How can an antibody grip a helix whose surface mixes small alanines with polar and charged side chains? Alanines offer little to bury, while polar groups need new partners once water is displaced. This site on HypA, an archaeal hydrogenase maturation factor, poses that problem, along with a neighboring hydrophobic strand and loops bearing opposite charges. Every structure and binding outcome here is computed, and nothing has been measured.

The target sequence is: MIHELQIASNLMQAVLEAAAGYDGVKKVEEVHLSIGRLTFVGEEQLRFCWQAVTEERELLKGSKLVISEEEVKVKCTSCGYQGDLEVKEDPLYHYMLPAFACPGCGSKVEIESGMGIMVRNVKLMVEDPEDDGDG

The starting antibody Fv is: VH: EVQLVESGGDLVKPGGSLKLSCAASGFTFRRFHMSWVRQTPDKRLEWVATISMLDGATYYPDSVKGRFTISRDNAKNTLYLQMSSLKSEDSAMYYCARMPLLQRDDPPYWGQGTLVTVSA VL: DIVMTQSPSSLTVTAGEKVTMSCTSSQSLNLFGLGRDYLTWYQQKPGQPPKVLIYWASTRDSGVPDRFTGSGSGTDFTLTISSVQAEDLAVYYCQNIRIGSGTFGGGTKLELK

The two are predicted to dock like this:
């Protein structure tokens, strides 16, 4: 989708910037990414877009996204509930912002996690340690 | 100490070409992204081009894309800007810049500039 | 395509006053939780090239007095001068420094009364 393509493009730039701090980087092997469930990012679509945006960059070609999902955590200020909120995978819900209600009292909750996209680490392959030979 | 010394600025006619050079010293040139920026006579600052230290990828705003080419020679510690199809709005002081890196604390650095004037 | 907007376009102040000026970007300059904002502040005095003042939104360059403070994150950034001195009269620019984009704000001119 257009959303996942924009995310992949921005992620590629962020990974390149993170790698630039290291000397002798030959290849990026893995990008470890945490994705909140409330972003509604399609993992399969993002992997496809990642392959597409990285294909012409030898540094990044063939790199893998290692994705973990960040669960939705909520806090109810009315009754003090703090914990998970189950988000159902329903085709109807894919097109609507669901109302989040406290499982204990039914009041509106605050969302504490599940809305971000974060790079957790980047796995790099570096060249043999010949400093001046790397030109 | 870090030095960036620009050269090659000149008076040229519209449609002409010019190549700017930037000699770098005092740091490991190959390990930094490098940019050209310019200041026009009305004092606006404009980014012109960036070249990546990792894989040599180049980036341009639409205003110069297709007319300007940034390049680098890491063996000579030199950054270049090839300019073609020059327009009056390209008249500016052109600065060579070392960009900061996300994972390192090296500060950005600008040269003193070289003047390009495009007039009939 | 990231638009950088500075305000106000000019300020006239008395020496010793505290001054704030703002810079906003059309997109976040903090990417994927990497911990730094891709923003640089410059000072340009009359007849001189621009001088780096603050990079990564809040890190002072060497030799910059501690009366200059950069703050903010994401899309909203502020440069503060805690007690303006005569040598601070300049135009101040912000720049987005994300690779592949390098756009500048229009500047804020600081003058004495």

Numbering runs sequentially along each chain. Antibody residues are marked heavy or light, and all others belong to the target. Each variant is made from, and compared with, the best design so far, called the template.

At the outset, heavy R30 forms a salt bridge with D23, heavy Y59 hydrogen-bonds to R57, and light Y38 lies against E17. Does heavy R30K/Y59L with light Y38E raise, lower or preserve predicted binding? It lowers it sharply, and the complex can no longer be modelled reliably. Leucine cannot make tyrosine's hydrogen bond, and a glutamate near E17 may be repelled, but the effects cannot be separated. The starting design remains the template.

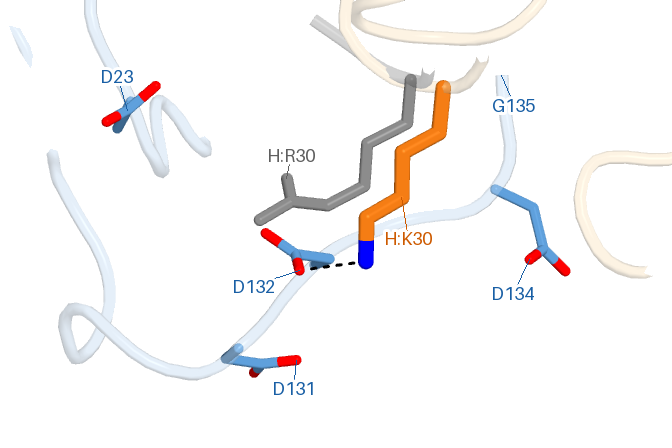
Heavy R30K is shown near target D23, with the old side chain gray, the new one orange and target residues blue. Each close-up shows one of several predicted models, with close polar atoms joined by dashes; the text goes by what most predictions agree on, which may be fewer bonds.

Heavy R30 still pairs with D23, and light L31 rests on A14 in the helix. What is the verdict on heavy R30Q with light L31I? Unfavorable: predicted binding is weaker. Light I31 touches Q13 and A14, but heavy Q30 finds no lasting partner. Losing the charge opposite D23 is a plausible cause.

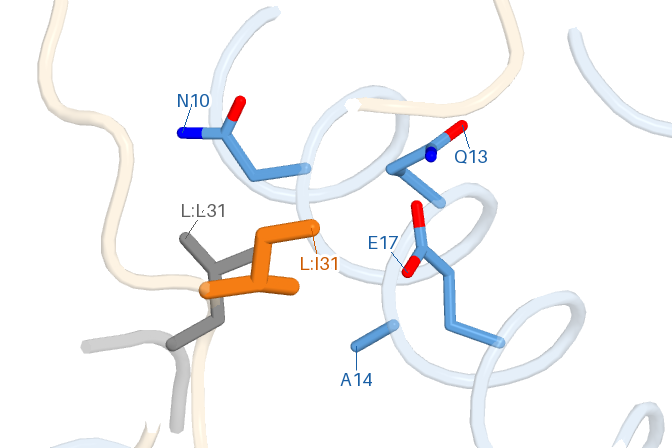
Light L31I is shown with target N10, Q13, A14 and E17.

Heavy S52, in CDR-H2, makes no consistent contact. Light F32, in CDR-L1, nestles among I7, N10, L11, A14, I117 and V119 and forms a backbone-to-backbone hydrogen bond with V119. Is heavy S52Y with light F32A a weaker or stronger partner? Stronger, the prediction suggests. Heavy Y52 lies against L16 and L59 and hydrogen-bonds to the L16 backbone, while light A32 keeps only the bond to V119. The tyrosine's new contacts probably outweigh the lost phenylalanine packing. This variant becomes the template.

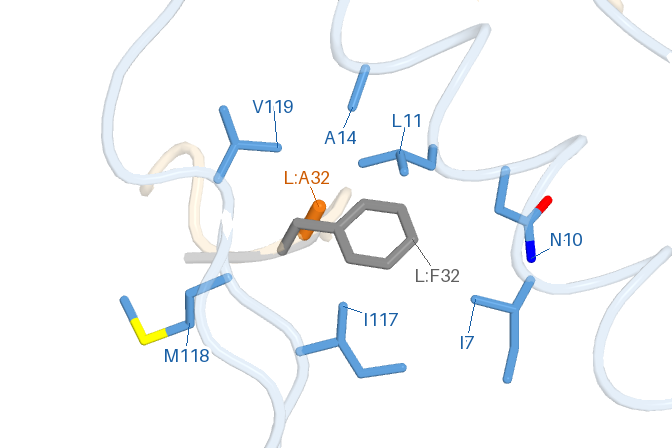
Light F32A is shown with target I7, N10, L11, A14, I117 and V119.

Heavy L102, in CDR-H3, only grazes E17. Light I99, in CDR-L3, presses against E17 and hydrogen-bonds to it through its own backbone. Does heavy L102F with light I99T tend to improve or spoil binding? It tends to spoil it in the model. Heavy F102 still only grazes E17, and light T99 hydrogen-bonds to it but loses the packing. A polar contact here may not repay the lost hydrocarbon surface.

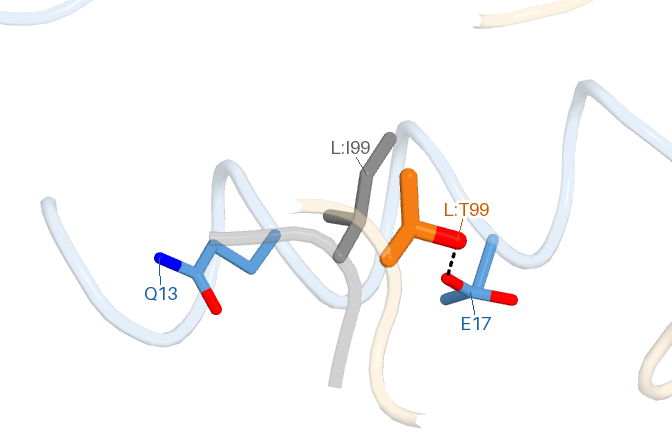
Light I99T is shown with target Q13 and E17.

Heavy Q103 hydrogen-bonds to the A18 backbone and touches A18, G21 and Y22, while light Y38 leans on E17. With heavy Q103F and light Y38L swapped in, is the antibody predicted to hold on any differently? Not really. Heavy F103 touches only A18, light L38 stays against E17, and light I99 gains contact with L16. Either the lost hydrogen bond matters little or other changes offset it. The template is unchanged.

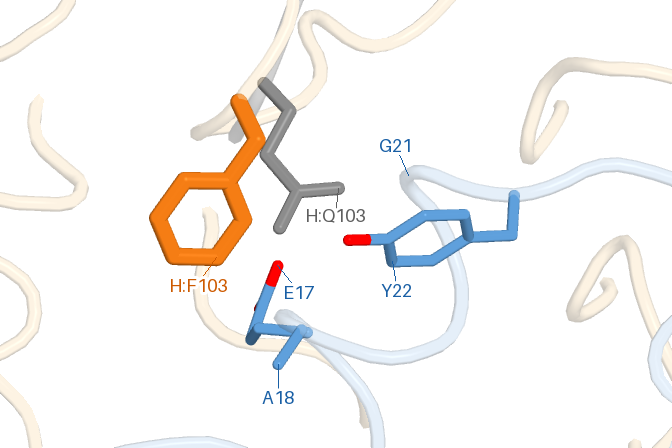
Heavy Q103F is shown with target E17, A18, G21 and Y22.

Heavy D55 forms a salt bridge with R57, and light A32 has its backbone bond to V119. Is heavy D55W with light A32M a stronger binder? No, it is predicted to be far weaker, with no dependable binding geometry. Methionine seems chemically suited to the hydrophobic patch that phenylalanine occupied, so suspicion falls on replacing the partner of R57 with a bulky, uncharged ring.

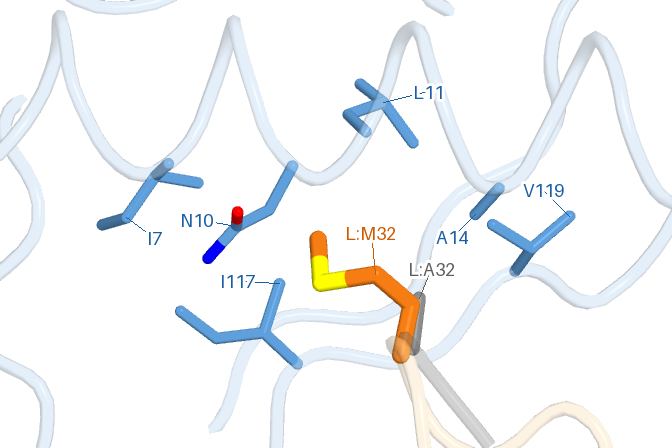
Light A32M is shown with target I7, N10, L11, A14, I117 and V119.

Heavy R31 lies against D23 and forms a salt bridge with it, heavy H33 skims E17 and A20, and heavy Y52 holds L16 and L59. Does heavy R31G/H33Y/Y52W raise, lower or preserve predicted binding? It lowers it greatly, leaving the antibody's placement uncertain. A positive charge disappears while two rings grow beside the helix, so lost attraction and crowding are both possible.

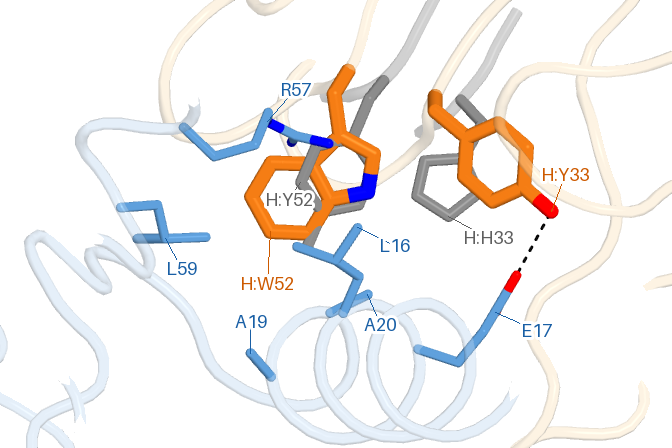
Heavy Y52W and H33Y are shown with target L16, E17, A20, R57 and L59.

Heavy Y52 hydrogen-bonds to the L16 backbone, and heavy D55 pairs with R57. What is the verdict on the conservative-looking heavy Y52F/D55E? Very unfavorable: predicted binding is much weaker, and no reliable complex emerges. Phenylalanine lacks the hydroxyl, and glutamate carries its charge one carbon farther out. This corner may demand precise polar geometry.

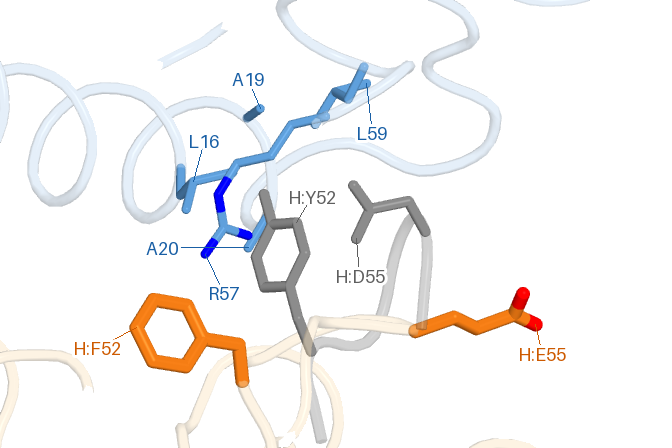
Heavy Y52F and D55E are shown with target L16, R57 and L59.

Heavy Y52 also covers L16 and L59, and light L31 now touches Q13 and A14. Is heavy Y52L with light L31M a weaker or stronger partner? Far weaker, by prediction. The antibody shifts, leaving heavy L52 just brushing L16 and R57, with light M31 against N10. Light Y38 loses its contact with E17, and heavy L54 leaves V25. Leucine probably lacks the reach and hydrogen bonding that let tyrosine steady this arrangement.

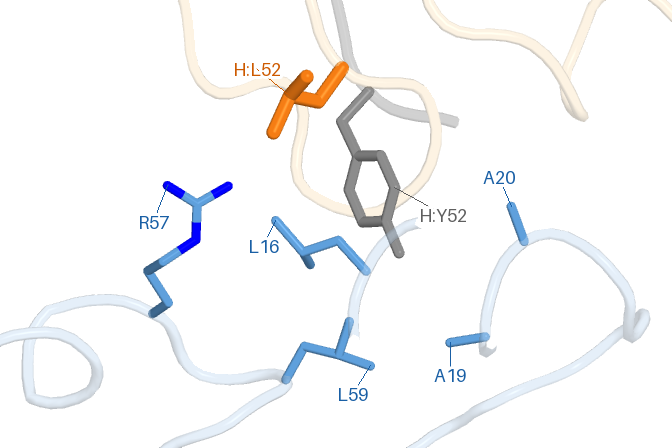
Heavy Y52L is shown with target L16, A19, A20, R57 and L59.

Heavy L102 hardly reaches E17, and light A32 offers only its backbone bond to V119. Does heavy L102P with light A32W tend to improve or spoil binding? It tends to improve it in the model. Light W32 settles against I7, N10, L11 and I117, though the V119 bond drops out, and heavy P102 stays marginal. Heavy R31 trades its salt bridge for a bond to the G21 backbone. Covering the hydrophobic patch between helix and strand likely helps, and proline may also stiffen CDR-H3. Both substitutions enter the template.

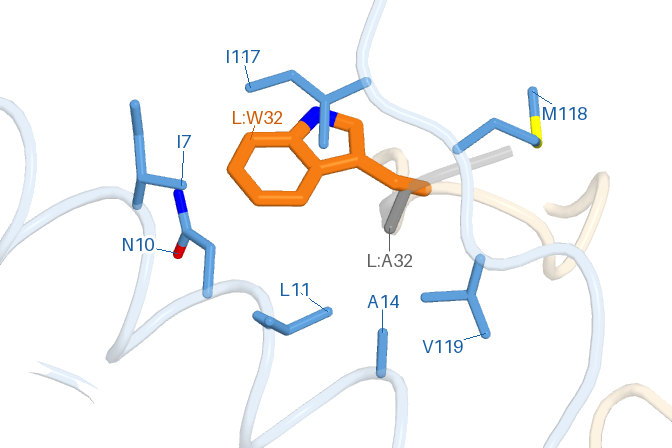
Light A32W is shown with target I7, N10, L11, I117 and V119.

Heavy R31 now bonds to the G21 backbone and touches D23, while heavy L54 fits among A19, A20, V25 and L59. With heavy R31H/L54W swapped in, is the antibody predicted to hold on differently? Yes, it loses much of its hold, and its position becomes uncertain. Tryptophan may be too large for the leucine's niche, and histidine is shorter than arginine and usually neutral.

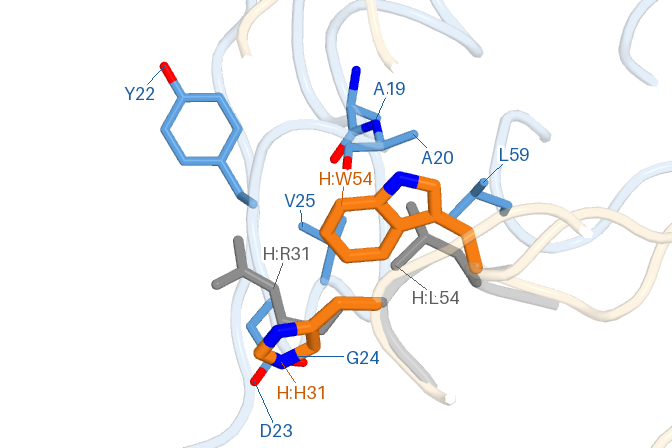
Heavy L54W and R31H, laid onto the template's pose, are shown with target A19, A20, D23, V25 and L59.

Heavy L101 rests on A20, light G33 lightly brushes M118 and V119, and light G100 has no regular contact. Is heavy L101V with light G33Y/G100D a stronger binder? Yes, it is predicted to be stronger. Heavy V101 stays on A20, light Y33 lies against A18 and V119, and light D100 hydrogen-bonds to Q13 through both backbone and side chain. Light W32 gains the V119 backbone bond, heavy R31 regains its salt bridge, and heavy R104 bonds to the A20 backbone. Giving the two glycine positions suitable side chains plausibly explains the gain, though no substitution is tested alone. This is the new template.

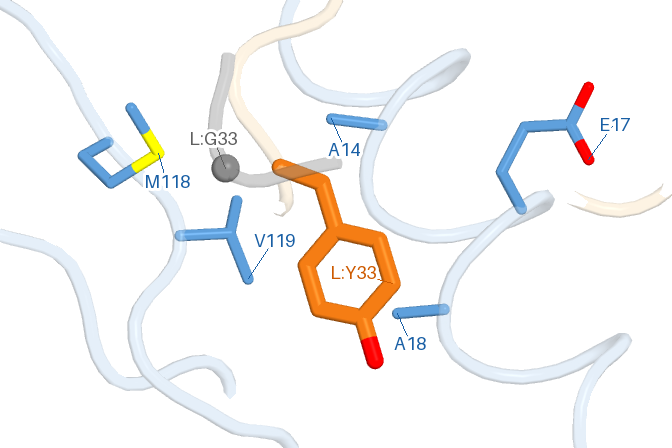
Light G33Y is shown with target A14, E17, A18, M118 and V119.

Heavy Y52 grips L16 and L59, light Y33 spans A18 and V119, and light L34 just reaches M118. Does heavy Y52F with light Y33N/L34M raise, lower or preserve predicted binding? It lowers it. Heavy F52 touches L16 and A20 without the hydrogen bond. Light N33 bonds to the A14 backbone and touches A18 but gives up V119, light M34 has no stable partner, and light D100 loses its bonds to Q13. The new hydrogen bond seems too little to cover these losses.

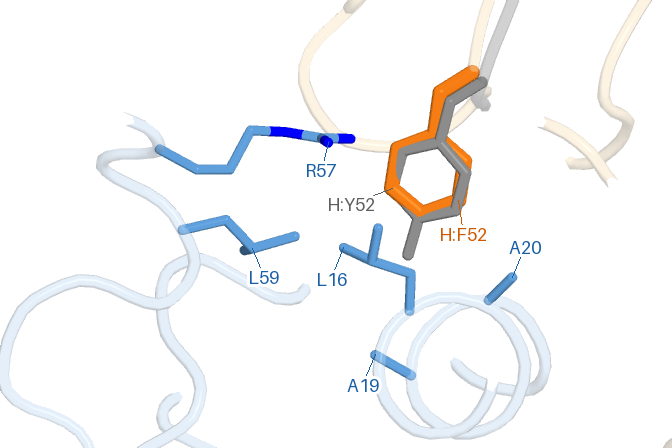
Heavy Y52F is shown with target L16, A19, A20, R57 and L59.

Heavy Y52 sits on L16 and L59, while light W32 covers I7, N10, L11 and I117 and bonds to the V119 backbone. What is the verdict on heavy Y52Q with light W32Y? Unfavorable: weaker predicted binding. Light Y32 keeps the same partners. Heavy Q52 touches L16 and hydrogen-bonds to R57, but loses L59 and the L16 backbone bond, and the salt bridge from heavy R31 also goes. The contacts point toward the heavy chain, although the smaller light-chain ring could contribute.

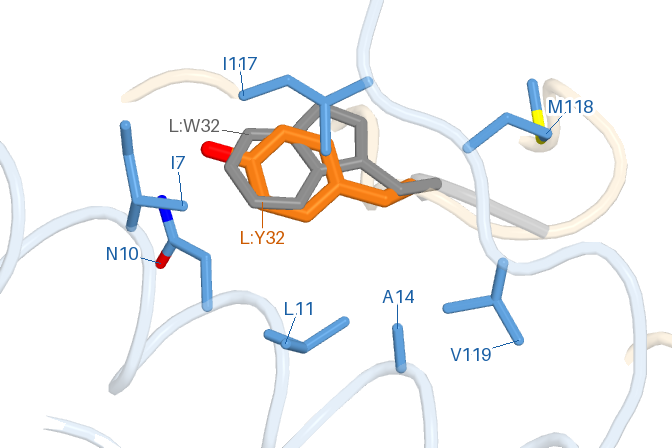
Light W32Y is shown with target I7, N10, L11, I117 and V119.

Heavy M53 touches A20, light W32 fills the patch between helix and strand, and light R98 hydrogen-bonds to N10 and lies along Q13. Is heavy M53T with light W32L/R98G a weaker or stronger partner? Weaker, it appears from the model. Heavy T53 keeps A20, but light L32 retains only L11 and I117, and light G98 makes no lasting contact. The light chain's reduced hold around N10 is the likely cost.

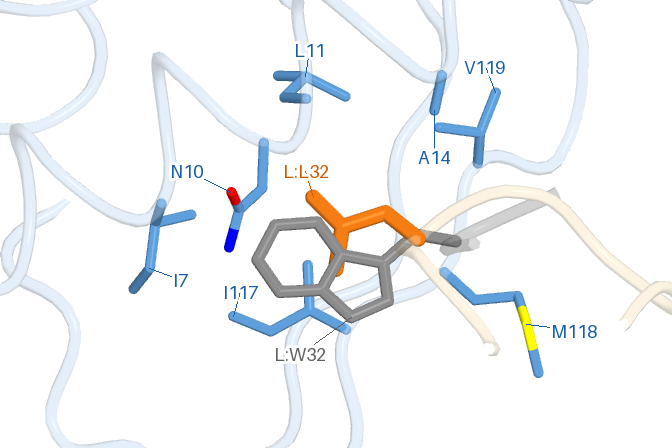
Light W32L is shown with target I7, N10, L11, I117 and V119.

Heavy D55 pairs with R57 and touches L59, heavy P100 grazes E17, and light Y33 covers A18 and V119. Does heavy D55G/P100A with light Y33F tend to improve or spoil binding? It is predicted to spoil it badly. Light F33 adds contacts with A14 and V15, but neither new heavy residue engages the target. The antibody shifts, heavy R30 leaves D23 for E127, and heavy Y52 loses its hydrogen bond. Losing the link to R57 may unseat CDR-H2, and removing proline may loosen CDR-H3.

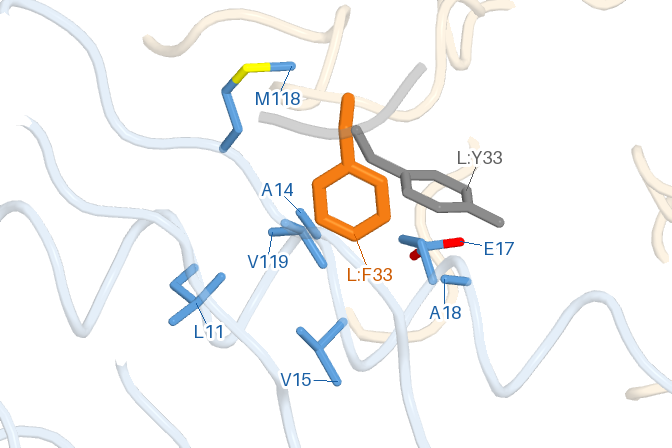
Light Y33F is shown with target A14, V15, A18 and V119.

Heavy Y52 bonds to the L16 backbone while contacting L16 and L59, and heavy M53 rests on A20. With heavy Y52W/M53L swapped in, is the antibody predicted to hold on differently? Yes, it holds less well. Both residues keep their packing partners, but heavy W52 lacks the hydrogen bond, heavy L54 and heavy D55 lose L59, and heavy R31 loses its salt bridge. The larger ring may displace its neighbors.

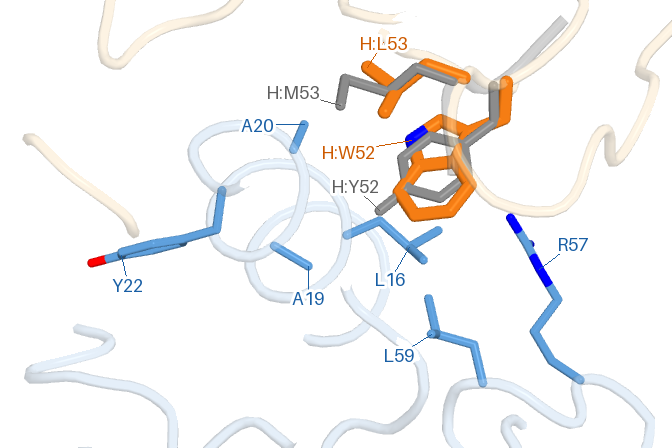
Heavy Y52W and M53L are shown with target L16, A20, R57 and L59.

The best design overall carries heavy S52Y/L101V/L102P and light F32W/G33Y/G100D. It is predicted to bind far better than the start, with a confidently modelled interface.

Its sequence is: VH: EVQLVESGGDLVKPGGSLKLSCAASGFTFRRFHMSWVRQTPDKRLEWVATIYMLDGATYYPDSVKGRFTISRDNAKNTLYLQMSSLKSEDSAMYYCARMPVPQRDDPPYWGQGTLVTVSA VL: DIVMTQSPSSLTVTAGEKVTMSCTSSQSLNLWYLGRDYLTWYQQKPGQPPKVLIYWASTRDSGVPDRFTGSGSGTDFTLTISSVQAEDLAVYYCQNIRIDSGTFGGGTKLELK

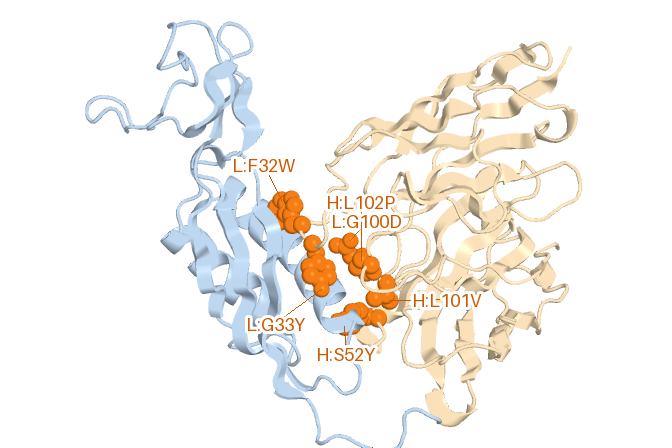
The final complex is shown with the target pale blue, the antibody pale orange and side chains that differ from the start as orange spheres.

What does this target want? Since substitutions always come in groups, each preference is an inference. The predictions favor tyrosine at heavy 52, combining a ring against L16 and L59 with a hydrogen bond to the helix backbone; every variant that replaces it fares worse. They favor aspartate at heavy 55 opposite R57, supported by tyrosine at heavy 59, with leucine at heavy 54 and arginines at heavy 30 and 31 facing D23.

On the light chain, they favor tryptophan at 32 and tyrosine at 33 across the hydrophobic surface between helix and strand. Arginine at light 98 and aspartate at light 100 supply hydrogen bonds to N10 and Q13, while isoleucine at light 99 lies against L16 and E17. Heavy 103 and light 38 appear tolerant of some hydrophobic replacements. The predictions discourage removing or repositioning the charges that face D23 and R57, placing an acid at light 38 beside E17, crowding CDR-H2 with tryptophan, and trading well-fitted packing for a lone hydrogen bond.